The target is the ribonuclease P protein component from Chloroflexota.

Target sequence: MLNRKFRLTRSNDFQRVKQKGTSFAHPIMILIKLPNPDPLLRIGISAGRTVGNAVLRNRAKRRMRASLKGFIPQLQIGWDLVFLARKPITDATYTELIGAEKQLLERAGLFKHENESSSG

Starting nanobody sequence: EVQLVESGGGLVQPGRSLTLSCAASGFTAGNYLEGWYRQAPGKQRELVAAIYEGITYYADSVKGRFTISRDNAKNSIYLQMNSLRPEDTALYYCAKQKLYETPDTISILLPYWGQGTQVTVSS

This is the structural model for those sequences.
Amino acid sequence: MLNRKFRLTRSNDFQRVKQKGTSFAHPIMILIKLPNPDPLLRIGISAGRTVGNAVLRNRAKRRMRASLKGFIPQLQIGWDLVFLARKPITDATYTELIGAEKQLLERAGLFKHENESSSG
Amino acid sequence: EVQLVESGGGLVQPGRSLTLSCAASGFTAGNYLEGWYRQAPGKQRELVAAIYEGITYYADSVKGRFTISRDNAKNSIYLQMNSLRPEDTALYYCAKQKLYETPDTISILLPYWGQGTQVTVSS
């Protein structure tokens, strides 16, 4: 039996992050972050009708899930994140997905080693 | 009770190799992100290598020298450390985090940590 309070699984959780979170945009996807008071990391992956039909939406979500796995060990806990696919993702290579995710995560300050004080 | 037990650390000369092992017991069935972290004196704990469903990640400082692997039958992960350098000296920890996936979500629970195994590289 899964503990539902440790998963970002309800429509209200996604909506809360979208409404109250801080957004960072890239041409192929958007990252939205919101602090989570529990020491967990929860990642939502969304692809709306603008991406295309169900086949295209499911492919986009599957590709984002796969590419994000390599970043997960490097990310700070205590966050709810939503990655929202944009239509150009359908033409993106796997390398472009990884590049977009890295840029967004860096801009959002979500890597563990990116919390150092400014170098200057 | 869950348990992670690291072994294989020691004192070695630069350029030599070590294999670290981490045996897991008591964990429920499921998908886990597993990895090796290290902490040198006065430094923060840093990720060295990670593995999840055959997908691997390596810190830039160890790429080409270290290899992570998993043995499902023994519920163990390994770190093969080749061409060891003095800067690899650290206390090495294994970590195991349960993941829950749906088509729309990834949820990552707090890591379980081992007690660590010391690797010292000096002449």

All structures and binding outcomes here are computed predictions, not measurements.

## Trial 1: Leu33Trp and Ile106Arg

Leu33Trp replaces a CDR1 leucine that touches target Ile72 and Pro73. Ile106Arg replaces a CDR3 isoleucine that lies against target Ile45, Arg65 and Ile72 and forms a backbone hydrogen bond with Ile43. The variant is predicted to bind far worse than the start and is dropped. It has no reliable modeled position on the target. Charge in a largely nonpolar site is a plausible cause, but the bulky tryptophan may contribute.

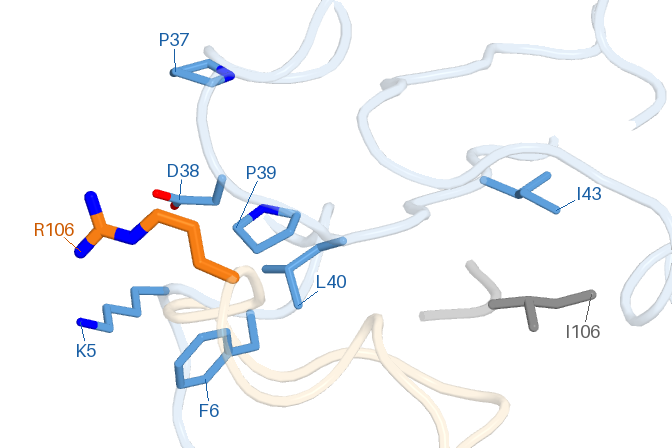
Ile106Arg overlaid on the earlier pose near target Phe6, Leu40 and Ile43, with the old side chain gray, the new one orange and target residues blue. Only one of the repeated predictions is pictured each time, with dashes for its possible hydrogen bonds; the text counts only contacts that most of the models share.

## Trial 2: Ser107Ile

Binder Ser107, in CDR3, hydrogen-bonds to the backbone of target Phe6 and Leu8 and touches Arg7. Ser107Ile scores above the start, becoming the best design so far. The isoleucine rests against target Arg42 instead. Among other shifts, binder Tyr37 and Leu109 reach target Lys112 and Leu40, respectively, while binder Glu101 loses its salt bridge to target Arg65. Nonpolar contact along the arginine's carbon chain may outweigh the lost hydrogen bonds.

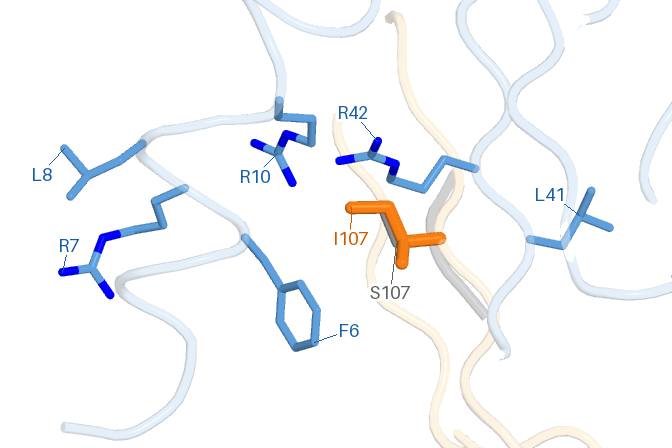
Ser107Ile with target Phe6, Arg7, Leu8 and Arg42.

## Trial 3: Tyr100Thr

Tyr100Thr shrinks a CDR3 residue that now has no consistent target contact. The variant is expected to be a weaker binder than the best design so far, so tyrosine stays. Threonine only grazes target Leu2, and nearby binder residues regain some contacts, which leaves the decline unexplained.

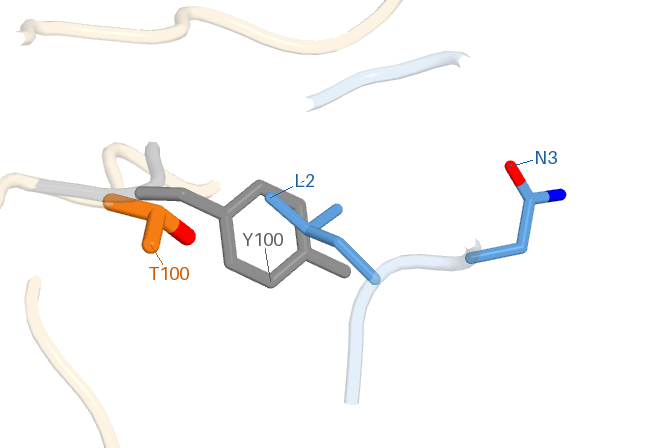
Tyr100Thr with target Leu2 and Asn3.

## Trial 4: Ile107Phe

Ile107Phe puts an aromatic ring in place of the isoleucine touching target Arg42. It scores far below the best design so far and is discarded. The ring reaches target Phe6 and Leu40 as well as Arg42, but binder Leu109 loses its contact with Leu40. Phenylalanine may crowd its neighbor: touching more residues need not mean fitting better.

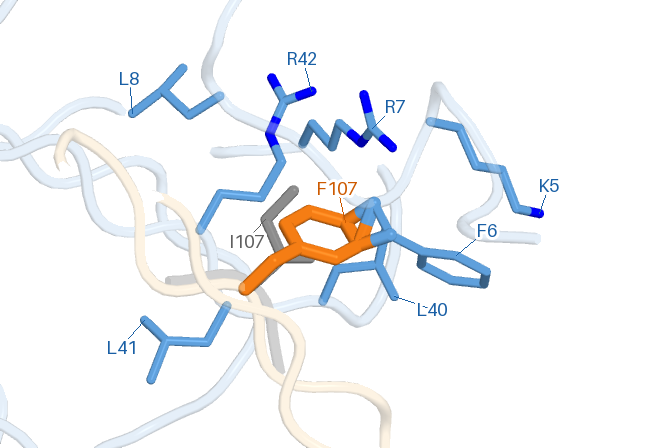
Ile107Phe with target Phe6, Leu40 and Arg42.

## Trial 5: Ile106Lys

Binder Ile106 pairs its backbone with target Ile43 and sets its side chain against Arg65 and Ile72. With Ile106Lys, the design is predicted to bind far worse, and isoleucine is retained. No dependable bound arrangement emerges. This single mutation suggests that the site rejects positive charge, which would have to shed water and sit beside the positive target Arg65.

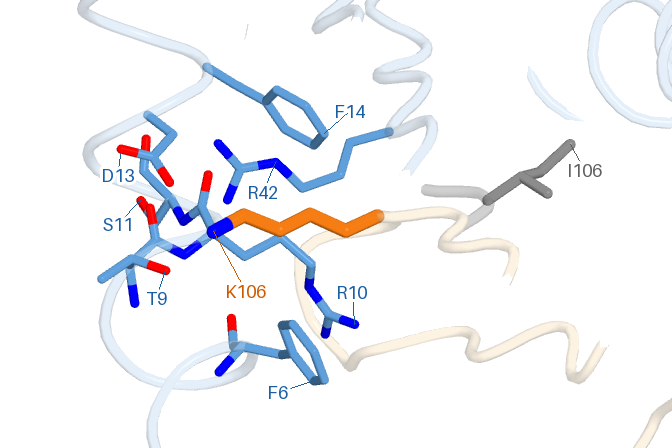
Ile106Lys overlaid on the earlier pose, with target Phe6, Phe14 and Arg42.

## Trial 6: Tyr52Glu

Tyr52Glu exchanges a CDR2 ring lying against target Lys69 for an acidic side chain. The result scores far below the best design so far and is not kept. Glutamate forms a salt bridge with Lys69, but binder Tyr57 shifts toward that lysine, leaving target Pro73 and Gln74. In this setting, the charge pair apparently fails to repay the lost ring and rearranged contacts.

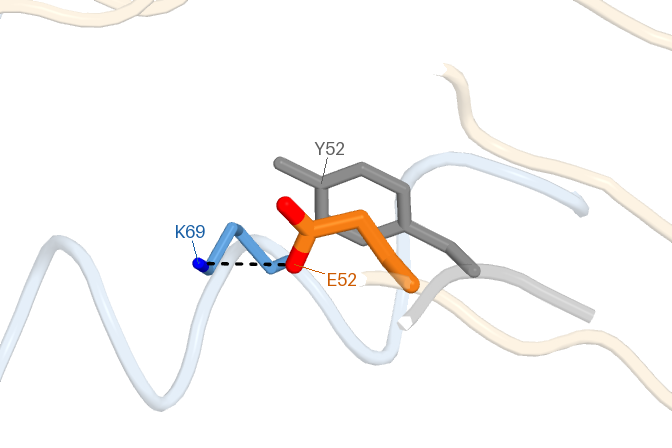
Tyr52Glu with target Lys69.

## Trial 7: Gly54Thr

Binder Gly54, in CDR2, makes no lasting contact with the target. Gly54Thr is predicted to bind better and joins Ser107Ile in the best design so far. Threonine also has no regular target partner, though the salt bridge between binder Glu101 and target Arg65 returns. Replacing flexible glycine may steady the loop, an indirect effect that the contacts cannot establish.

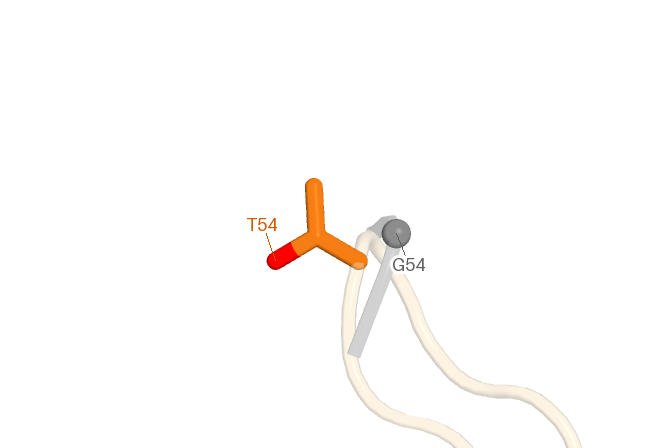
Gly54Thr, with no target residue near enough to draw.

## Trial 8: Leu110Ala

Leu110Ala trims a CDR3 residue that touches target Pro39 and shares a backbone hydrogen bond with it. The variant is expected to be a stronger binder, and the mutation is carried forward. Alanine preserves both interactions, although binder Asp104 loses its salt bridge to target Lys61. Leucine's extra bulk seems unnecessary, but the contacts do not show why removing it helps.

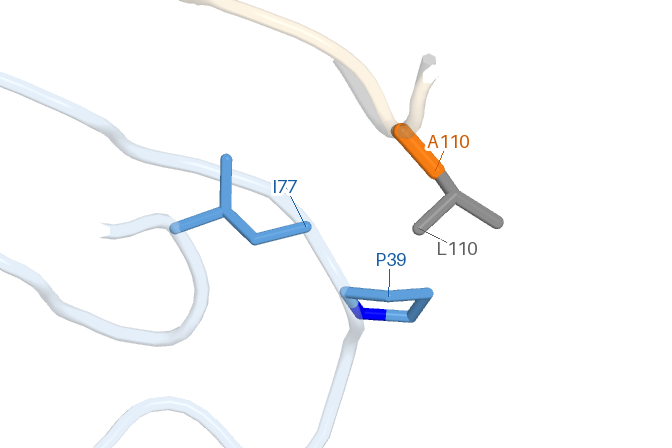
Leu110Ala with target Pro39 and Ile77.

## Trial 9: Lys98Arg

Lys98Arg swaps one positive side chain for another at a CDR3 position with no stable target contact. It scores about level with the best design so far, and lysine stays. Arginine finds no partner on the target either, which probably explains the indifference.

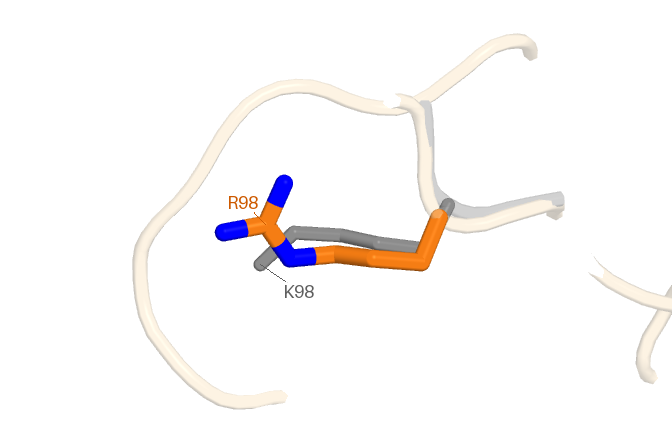
Lys98Arg, with no target residue close enough to show.

## Trial 10: Ile107Ser and Ala110Leu

Ile107Ser and Ala110Leu restore two starting residues, at positions touching target Arg42 and Pro39, respectively. The pair is predicted to bind far worse and is rejected. Serine trades the Arg42 contact for a hydrogen bond to the backbone of target Phe6, while leucine touches Pro39 without the backbone bond. Either loss may matter, in keeping with trials 2 and 8.

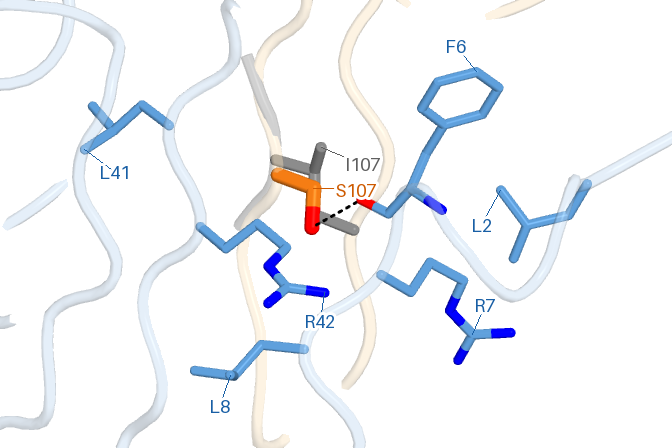
Ile107Ser with target Phe6, Arg7 and Arg42.

## Trial 11: Tyr57Leu

In CDR2, binder Tyr57 lies against target Pro73 and Gln74. Tyr57Leu scores far below the best design so far, so tyrosine remains. Leucine touches the same residues, and binder Asp104 regains its salt bridge to target Lys61, so the contacts do not account for the drop. A flat ring may cover this helical surface better than a branched chain.

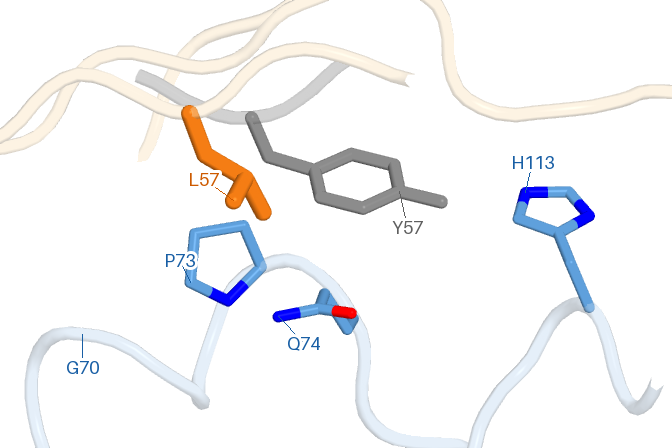
Tyr57Leu with target Pro73 and Gln74.

## Trial 12: Pro103Glu and Leu109Met

Pro103Glu alters a CDR3 residue whose backbone hydrogen-bonds to target Arg65, and Leu109Met alters one touching target Leu40. The variant is predicted to bind about as well as the best design so far, and neither mutation is adopted. Glutamate keeps the backbone bond, while methionine keeps Leu40 and adds target Phe6. Both positions appear tolerant, though opposing effects could cancel.

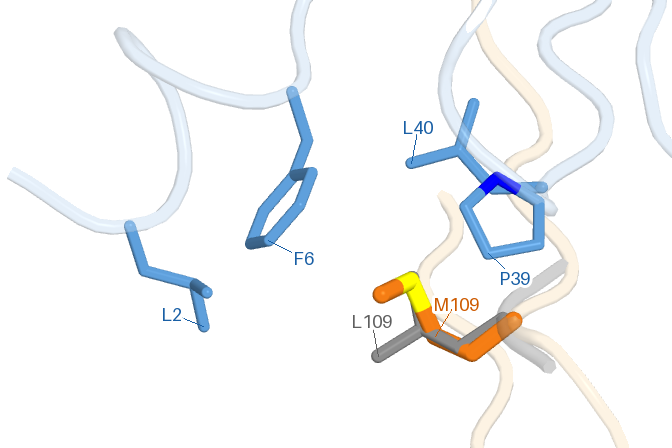
Leu109Met with target Phe6 and Leu40.

## Trial 13: Glu101Gln and Ile108Trp

Glu101Gln neutralizes a CDR3 residue that forms salt bridges with target Arg65 and Lys69. Ile108Trp enlarges one that touches target Leu41 and Ile72 and pairs with the Leu41 backbone. This design is expected to be a far weaker binder and is set aside. Its placement on the target is uncertain. Lost charge pairing, crowding by tryptophan, or both could be responsible.

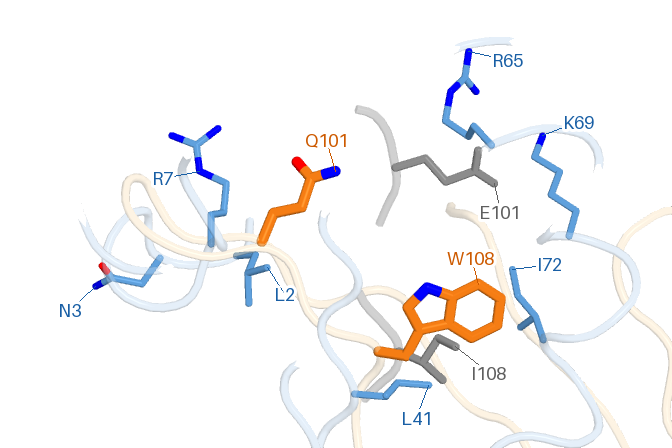
Glu101Gln and Ile108Trp overlaid on the earlier pose, with target Leu41, Arg65, Lys69 and Ile72.

## Trial 14: Asn31Thr and Ile108Leu

Asn31Thr changes a CDR1 residue without a regular target partner, while Ile108Leu reshapes the side chain against target Leu41 and Ile72. Together they score above the best design so far, and both are kept. Threonine gains no steady contact, and leucine retains the backbone bond to Leu41 but loses the side-chain contacts. These changes do not explain the gain, and neither mutation can be credited alone.

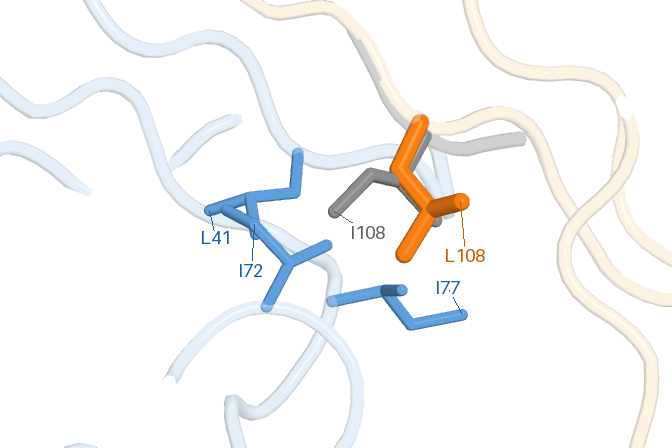
Ile108Leu with target Leu41, Ile72 and Ile77.

## Trial 15: Ala50Leu

Ala50Leu enlarges a small CDR2 residue next to target Pro73. The variant is predicted to bind far worse, so alanine stays. Leucine reaches target Lys112 as well as Pro73, but binder Leu47 parts from Pro73 and binder Ile55 from target Lys69. The added bulk probably pushes these neighbors away from the target.

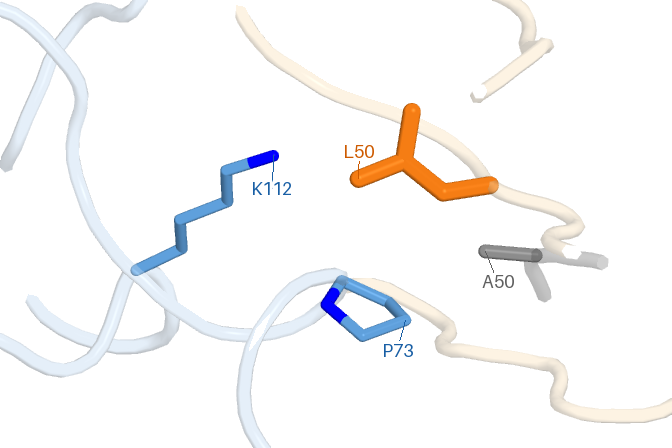
Ala50Leu with target Pro73 and Lys112.

## Trial 16: Tyr57Phe

Tyr57Phe removes the hydroxyl from the binder ring touching target Pro73 and Gln74. It scores about the same as the best design so far, which keeps tyrosine. Phenylalanine preserves both contacts. Read alongside Tyr57Leu, this suggests that the ring matters and the hydroxyl adds little.

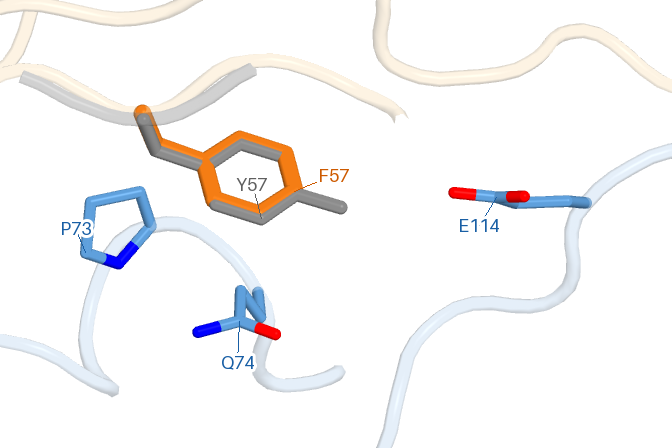
Tyr57Phe with target Pro73, Gln74 and Glu114.

## Trial 17: Tyr52Glu and Ile106Leu

Tyr52Glu removes a tyrosine that now touches target Lys69 and Pro73 and hydrogen-bonds to the Lys69 backbone. Ile106Leu changes the branching of the side chain against target Arg65 and Ile72. Predicted binding is about unchanged, and the pair is not adopted.

Glutamate again forms a salt bridge with Lys69. Leucine keeps the isoleucine's contacts and adds target Leu68 and Lys69, while binder Leu108 reaches target Ile72. Since Tyr52Glu alone scores far below its parent in trial 6, Ile106Leu may compensate here. However, it is untested alone, and other positions have changed between the trials.

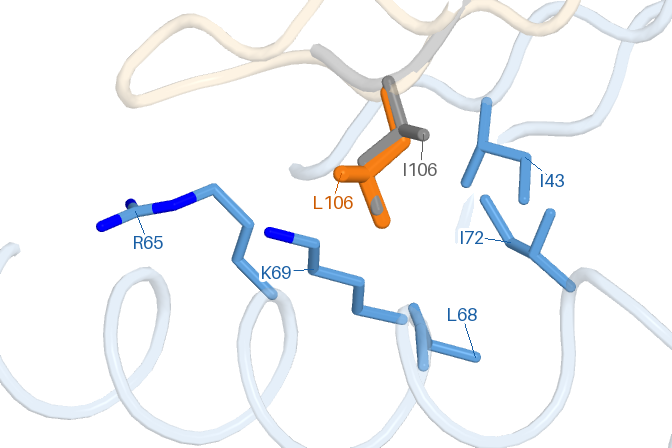
Ile106Leu with target Ile43, Arg65, Leu68, Lys69 and Ile72.

## The resulting design

The best design overall comes from trial 14 and carries Asn31Thr, Gly54Thr, Ser107Ile, Ile108Leu and Leu110Ala. It is predicted to bind far better than the start, with a confidently modeled interface.

Final sequence: EVQLVESGGGLVQPGRSLTLSCAASGFTAGTYLEGWYRQAPGKQRELVAAIYETITYYADSVKGRFTISRDNAKNSIYLQMNSLRPEDTALYYCAKQKLYETPDTIILLAPYWGQGTQVTVSS

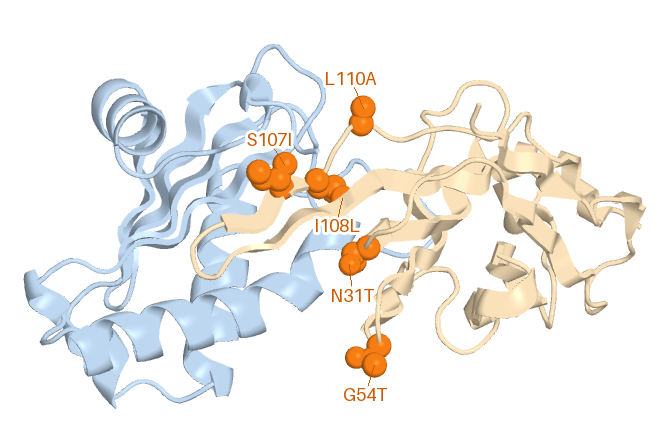
The final complex, with the target pale blue, the binder pale orange and side chains that differ from the start as orange spheres.

## What the predictions favor

The predictions favor a CDR3 that runs along a target strand and its adjoining loop, with binder positions 104, 106, 108 and 110 making backbone hydrogen bonds to target Ile45, Ile43, Leu41 and Pro39, respectively. The preferred binder side chains are aliphatic and of moderate size at 106, 107 and 108, with a small alanine at 110.

Against the target's helical surface from Lys69 to Gln74, the favored binder has a small residue at 50, an aromatic ring at 57 and, as the safer choice, tyrosine at 52. Binder Glu53 and Glu101 pair with target Lys69, and Glu101 also with Arg65, though neither acid is tested alone. Threonine is preferred to glycine at binder position 54, apparently for indirect reasons.

The changes to avoid in the binder are positive charge at 106, serine or phenylalanine at 107, leucine at 50 or 57, threonine at 100, and the combination of Glu101Gln with Ile108Trp. Side chains that preserve the backbone pairing and leave room for their neighbors appear to suit this target better than those that merely add contacts.